Q: The target is a VOC domain-containing protein from Myxococcia: MDGIREALDLPPCCQVGFVVPDLQEAISRYEPLFGGFKIVEYGRIEGARFRGVPSPYEIRMGIGYSGDLELELIEWVSGETPHKEFLEAGRSGLHHLSFNVEDLDGVVERAGRLGYEPIWYHAMADEIKYAYLERASDPLLIELTQRPWSGGNVRTD

The starting binder is: LKARLREKFPSEEEAERVMSDFRRKYQSTVERLEKEAAETGSGAERKRILKDIEIIIFLFLKDLRAFF

Predicted starting complex, target first:
């Protein structure tokens, strides 16, 4: 009996991601609980694909921590993205859990056999990628990240 | 700083080895992408790569936090 857990073999969760309508308001709300957040803005990002379609976009982020667990607050600014889709569905708050893996495309392939679709995908290099996985009737997105310097066993929580 | 590294790794020596490996891989990736940006004839592609490098730098610095 091979369940989803065994097939994906995910490492421990390293980030909780939130999508919020107003980044400054969210930071003000959560700074008293978690401490400071670093605001990150890259401007327009190219190279991501939303449901297979090239989708230039812009978001603003607040990066904070609870111990070793990263807290990511995301405000959508422009472009067709899962963040926009989430807000337009009338949702805000918990958006995804993130997992840093050694072989992102391999996990995506295995997850696909279990009904997960990579609705968000960006390969900055062969070895640096991220994706959001979506499964029907499951409101939680699973983020996979891959970076050559931090393959899945660097964090030992 | 040393106490924090000991919490995450069996020894200070292993933590230093892992950090050195991180830096090497990061530098290799960035150097390759910088070369690609310099060599492309497409202004749009160059801009895309340079933005990706900016993101990669932040990701590396963020991951480096795990050692402190």
């Amino acid at each position: 009996m091979d369940g989803i857990r065994e097939a994906l073999d995910l490492p421990p969760c390293c980030q909780v991601g939130f999508v919020v309508p107003d980044l400054q308001e969210a930071i003000s709300r959560y700074e008293p609980l978690f401490g400071g957040f670093k605001i990150v803005e890259y401007g327009r990002i190219e190279g991501a694909r939303f449901r297979g379609v090239p989708s230039p976009y812009e978001i603003r982020m607040g990066i904070g921590y609870s111990g070793d667990l990263e807290l990511e607050l995301i405000e959508w600014v422009s472009g067709e993205t899962p963040h926009k889709e989430f807000l337009e569905a009338g949702r805000s708050g918990l958006h995804h859990l993130s997992f840093n893996v050694e072989d992102l495309d391999g996990v995506v392939e295995r997850a696909g056999r279990l009904g997960y679709e990579p609705i968000w995908y960006h390969a900055m290099a062969d070895e640096i990628k991220y994706a959001y996985l979506e499964r029907a009737s499951d409101p939680l997105l699973i983020e996979l990240t891959q970076r050559p310097w931090s393959g899945g066993n660097v964090r030992t929580d | 700083l040393k106490a924090r590294l000991r919490e995450k790794f069996p020894s200070e020596e292993e933590a230093e080895r892992v950090m050195s490996d991180f830096r090497r891989k990061y530098q290799s990736t960035v150097e390759r992408l910088e070369k690609e940006a310099a060599e492309t004839g497409s202004g749009a592609e160059r801009k895309r790569i340079l933005k990706d490098i900016e993101i990669i730098i932040f990701l590396f610095l963020k991951d480096l936090r795990a050692f402190f």

All structures and binding outcomes here are predictions, with no measurements behind them.

What do F22R and Y26F do in the binder's second helix?

A: Predicted binding is stronger, and this variant becomes the running best. Arg22 gives up Phe22's contacts with the target's Ser150 and Val154 but hydrogen-bonds to the backbone of target Trp149. Phe26, like the tyrosine, rests against that tryptophan. Either mutation could be responsible.

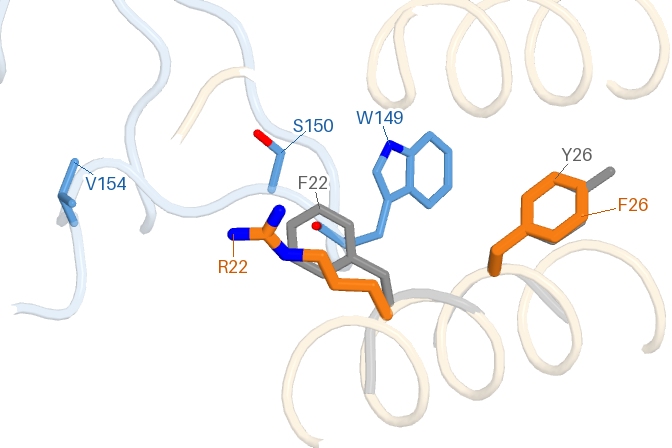
F22R and Y26F by target Trp149, Ser150 and Val154, with old side chains gray, new ones orange and target residues blue. Dashes in these pictures mark polar contacts in a single prediction; some don't hold up in repeat predictions, and the text doesn't count them.

Q: What about K51P in helix three, with F68L at the tail?

A: Predicted affinity decreases sharply, and the binder shifts. Lys51's contact and backbone hydrogen bond with target Tyr42 disappear, while Leu68 leaves the target's Lys38, Ile63 and Tyr65. Proline may also distort the helix.

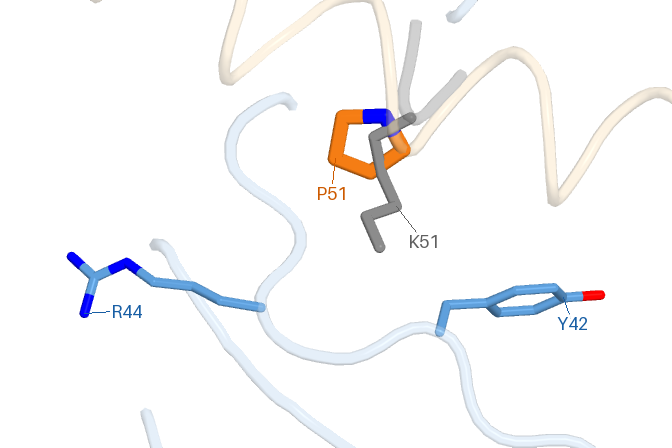
K51P with target Tyr42 and Arg44.

Q: And E7K in helix one, with I55F in helix three?

A: This variant is predicted to bind worse. Position 7 hardly reaches the target. Phe55 keeps the target's Tyr42 and Met124 but trades Ile45 for Tyr130, so a ring may fit this hydrophobic patch less well.

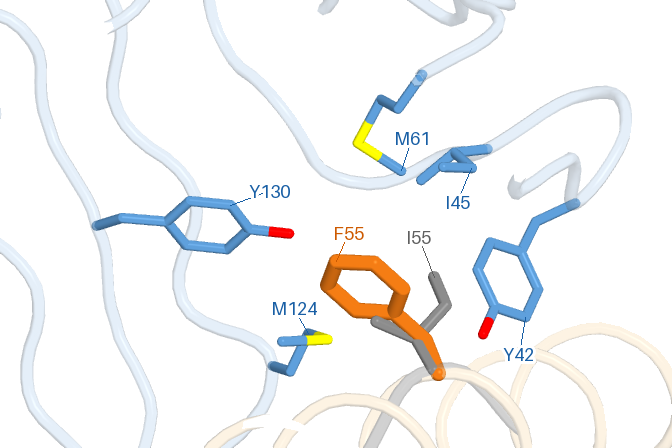
I55F among target Tyr42, Ile45, Met124 and Tyr130.

Q: How do K25M and F58P fare?

A: Predicted binding is much weaker. Met25 adds contact with target Trp149, but Pro58 loses target Val40. Replacing a broad ring with a mid-helix proline is the likelier cause.

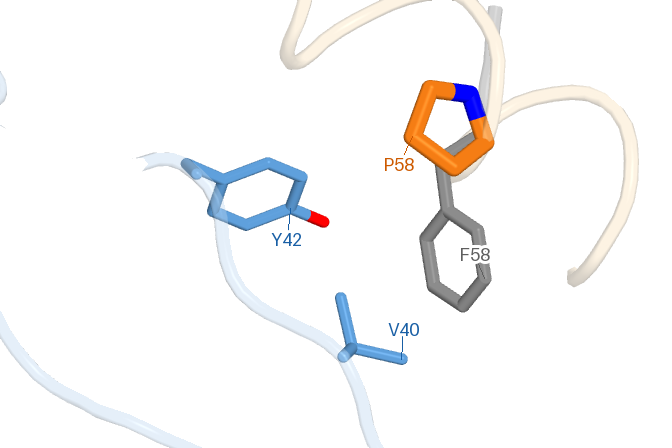
F58P beside target Val40 and Tyr42.

Q: What happens with K51F and K62Y, both in helix three?

A: The variant is predicted to bind far worse. Phe51 meets target Ile45 but cannot hydrogen-bond to the Tyr42 backbone. Tyr62 reaches the target's Ile63 and Tyr65, yet replaces the salt bridge to Glu70 with a hydrogen bond. The added contacts apparently cannot replace the lysines' polar interactions.

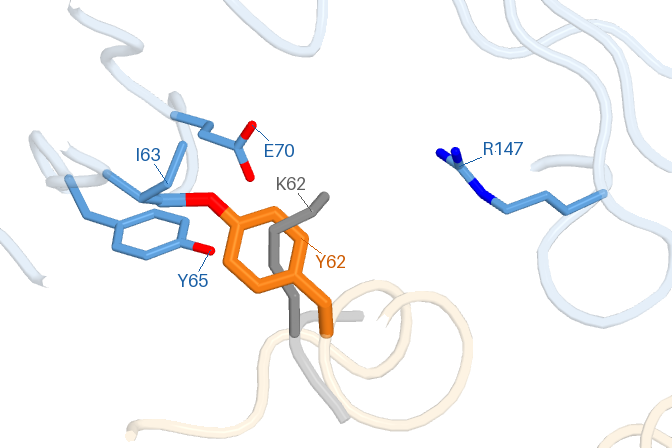
K62Y near target Ile63, Tyr65, Glu70 and Arg147.

Q: What comes of V18D in helix two, with F68I?

A: Predicted affinity is essentially unchanged, so the running best stays. Position 18 has no steady target contact either way, and Ile68 only grazes target Lys38. The terminal ring seems dispensable, which points toward K51P in the earlier loss.

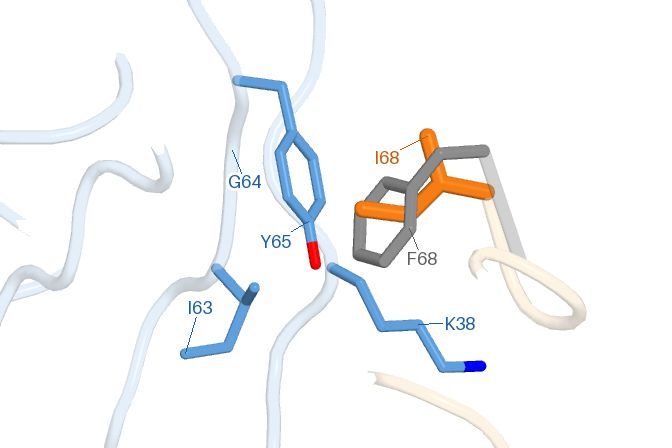
F68I near target Lys38, Ile63 and Tyr65.

Q: And F58L with R65A, along helix three?

A: Predicted binding is weaker, and the binder moves. Leu58 keeps target Tyr42 but loses Val40. Ala65 is too short for the arginine's contact with target Tyr65 and its hydrogen bond to the Gly67 backbone.

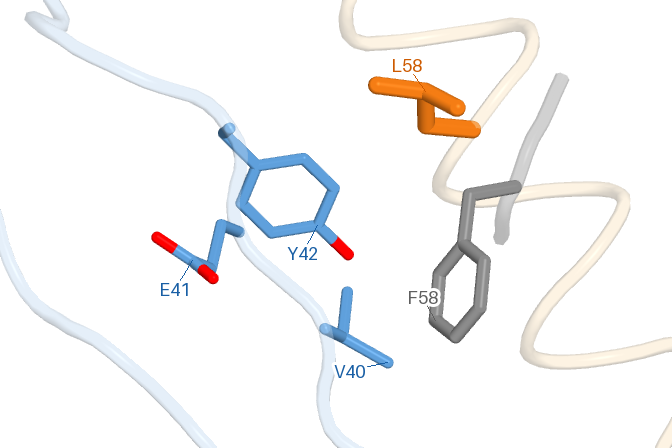
F58L beside target Val40 and Tyr42.

Q: How about K62I with R65Q?

A: Predicted affinity decreases. Ile62 contacts target Ile63 and removes a positive charge near target Arg147, but sacrifices the Glu70 salt bridge. Gln65 still lies against target Tyr65, without bonding to Gly67. Either polar loss could matter.

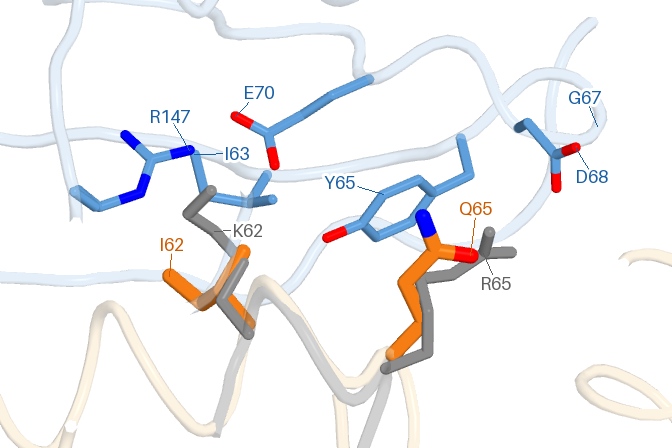
K62I and R65Q near target Ile63, Tyr65, Gly67 and Glu70.

Q: What do D52E and F60D do in that same helix?

A: Predicted binding is far weaker, with a shifted pose. Glu52 touches target Met124 as the aspartate did. Asp60 barely reaches target Trp149, and the binder's Arg22 loses its hydrogen bond there. A small acid is probably a poor substitute for an aromatic partner.

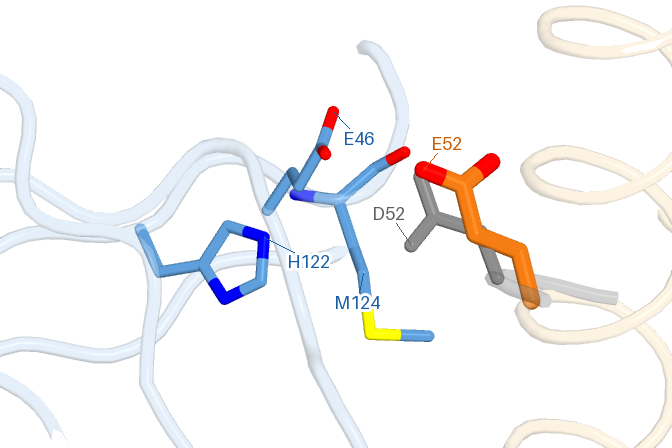
D52E near target Glu46, His122 and Met124.

Q: What if I55F is paired with R6A in helix one?

A: This variant is predicted to bind worse. Neither residue at position 6 holds a target contact, and Phe55 again exchanges target Ile45 for Tyr130. Two losses with different partner mutations implicate I55F.

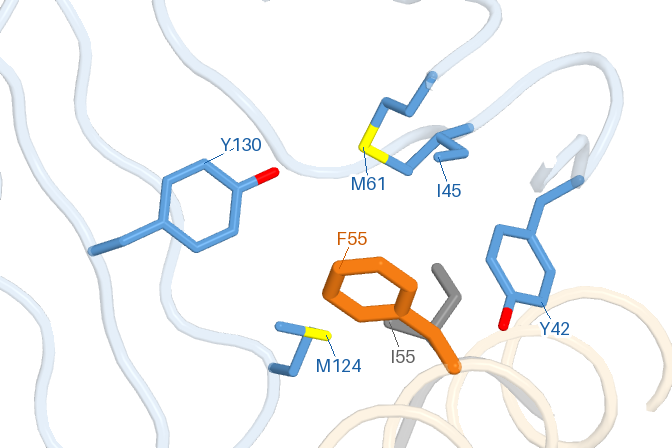
I55F among target Tyr42, Ile45, Met124 and Tyr130.

Q: And D52N with L64N, both in helix three?

A: Predicted affinity increases, making this the running best. Asn52 retains target Met124, while Asn64 brushes target Trp149, which leucine did not. The binder's Leu33 now meets target Ala125, and Lys51 hydrogen-bonds to the target's Arg44 backbone. Removing a negative charge near target Glu46 may help, but neither mutation is isolated.

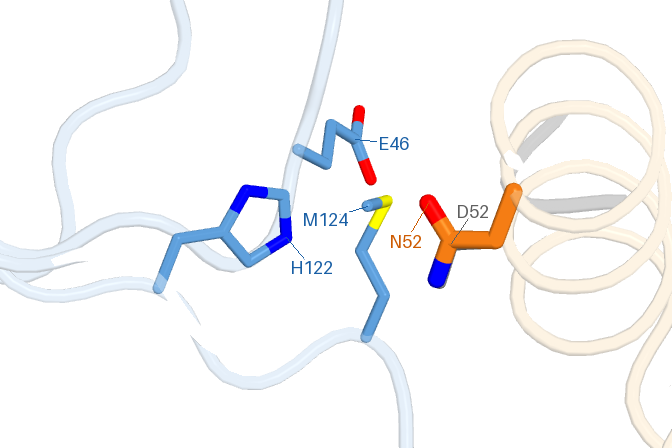
D52N near target Glu46, His122 and Met124.

Q: What follows from I55A and L59K?

A: Predicted binding is much weaker, and no reliable bound arrangement emerges. Ile55 had contacted the target's Tyr42, Ile45 and Met124, and Leu59 its Tyr130 and Arg147. Alanine probably leaves a gap, while lysine would bring like charge toward Arg147.

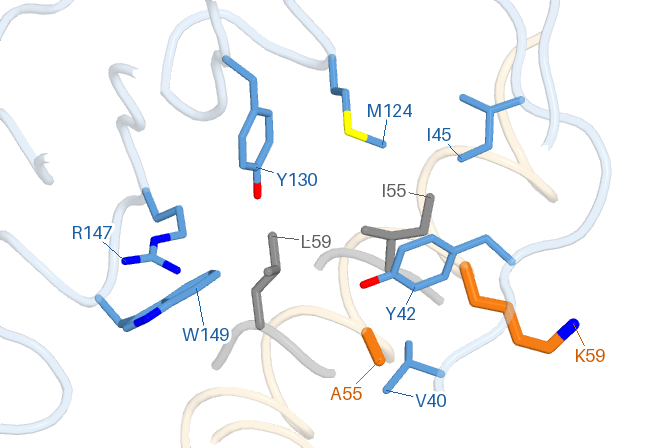
I55A and L59K with target Tyr42, Ile45, Met124, Tyr130 and Arg147.

Q: How do R22W and F58Y compare?

A: Predicted affinity decreases. Trp22 spreads across the target's Trp149, Ser150 and Val154 but lacks the arginine's backbone hydrogen bond. Tyr58 keeps target Val40 and Tyr42 while losing Lys38. Broader contact at position 22 seems not to compensate.

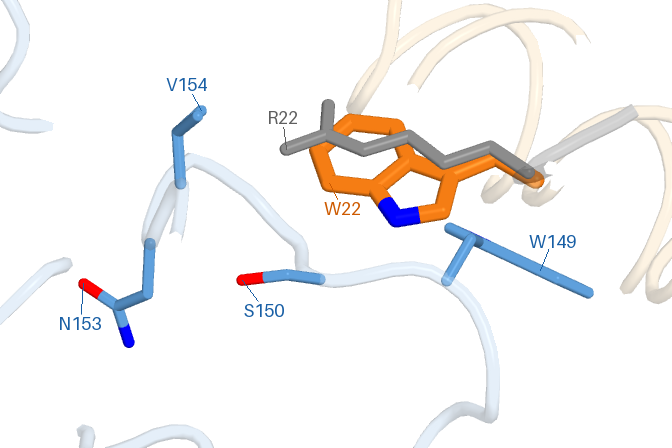
R22W by target Trp149, Ser150 and Val154.

Q: What about K8R in helix one, with E54L in helix three?

A: The variant is predicted to bind about equally well, and is not carried forward. Arg8 preserves the salt bridge to target Asp68 and adds a backbone hydrogen bond with target Arg155. Leu54 loses touch with target Tyr42. The effects may be small or may cancel.

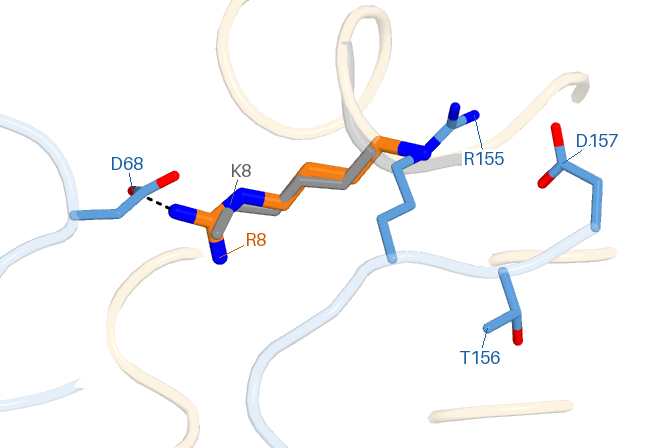
K8R near target Asp68 and Arg155.

Q: And F58Q with F60E?

A: Predicted affinity decreases steeply as the binder repositions. Gln58 keeps target Tyr42 but loses Lys38 and Val40, and Glu60 hydrogen-bonds to target Trp149 where the ring had nestled. Both sites appear to prefer a broad nonpolar surface.

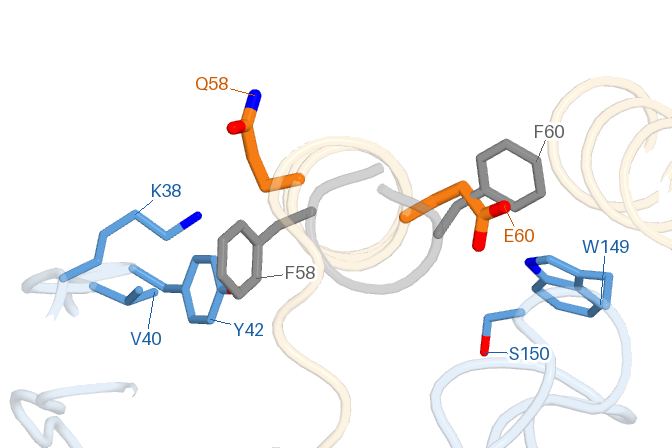
F58Q and F60E with target Lys38, Val40, Tyr42 and Trp149.

Q: What do R6I and F26G do?

A: The variant is predicted to bind much worse, in an altered pose. Ile6 now touches target Asp68, while the binder's Lys8 loses its salt bridge there. Gly26 has no ring to set against target Trp149 and may loosen helix two.

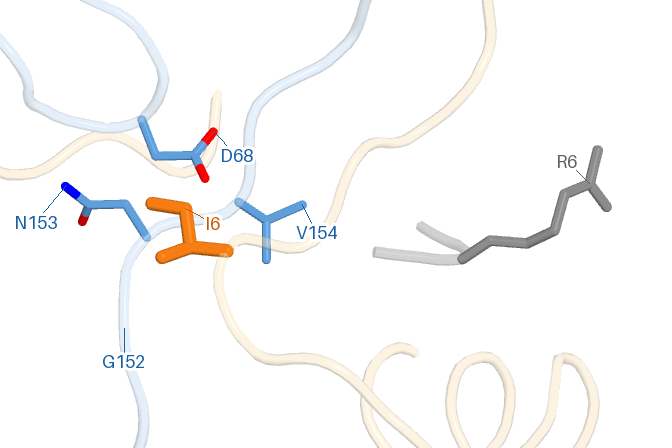
R6I near target Asp68 and Val154, with the old binder overlaid on the new pose.

Q: How about R22L with R48E in helix three?

A: Predicted binding is far weaker. Leu22 contacts the target's Trp149 and Val154 without the backbone hydrogen bond. Glu48 stays against target Glu46, where swapping a positive charge for a negative one plausibly causes repulsion.

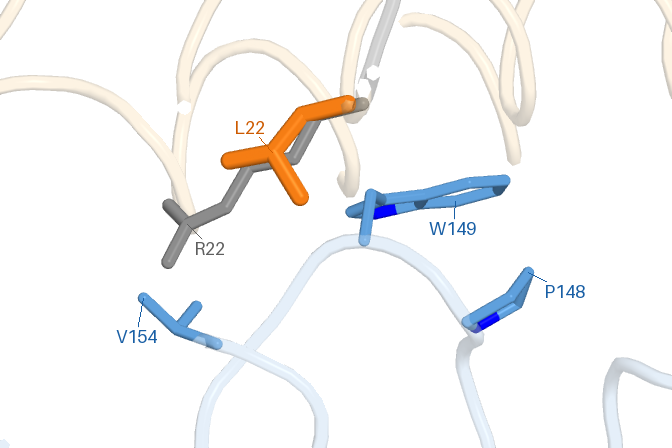
R22L by target Pro148, Trp149 and Val154.

Q: Which design is best overall?

A: The one carrying F22R, Y26F, D52N and L64N, which is predicted to bind far better than the start: LKARLREKFPSEEEAERVMSDRRRKFQSTVERLEKEAAETGSGAERKRILKNIEIIIFLFLKDNRAFF

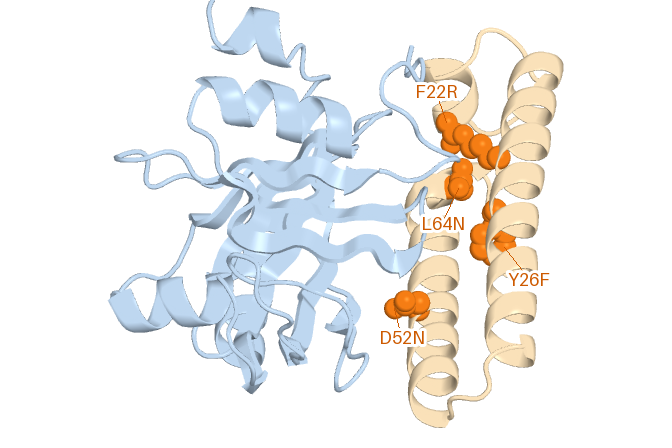
The final complex, with the target pale blue, the binder pale orange and changed side chains as orange spheres.

Q: What does this target want from a binder?

A: The predictions favor a hydrophobic face on helix three: Ile55 against the target's Tyr42, Ile45 and Met124, Phe58 over its Val40 and Tyr42, and Leu59 by its Tyr130. Target Trp149 is best surrounded by the binder's Phe26, Ile56 and Phe60, with Arg22 bonding to its backbone.

Around that core, they favor positive binder side chains: Lys or Arg at 8 for target Asp68, Arg48 by Glu46, Lys62 for Glu70, and Lys51 and Arg65 for backbone hydrogen bonds. The binder's Asp63 pairs with target Arg147, and asparagines at 52 and 64 are favored together.

Since mutations came in pairs, individual roles remain inferences. The predictions argue against proline or glycine within the interface helices, a larger or much smaller residue at 55, polar replacements for the core rings, and like charges facing each other.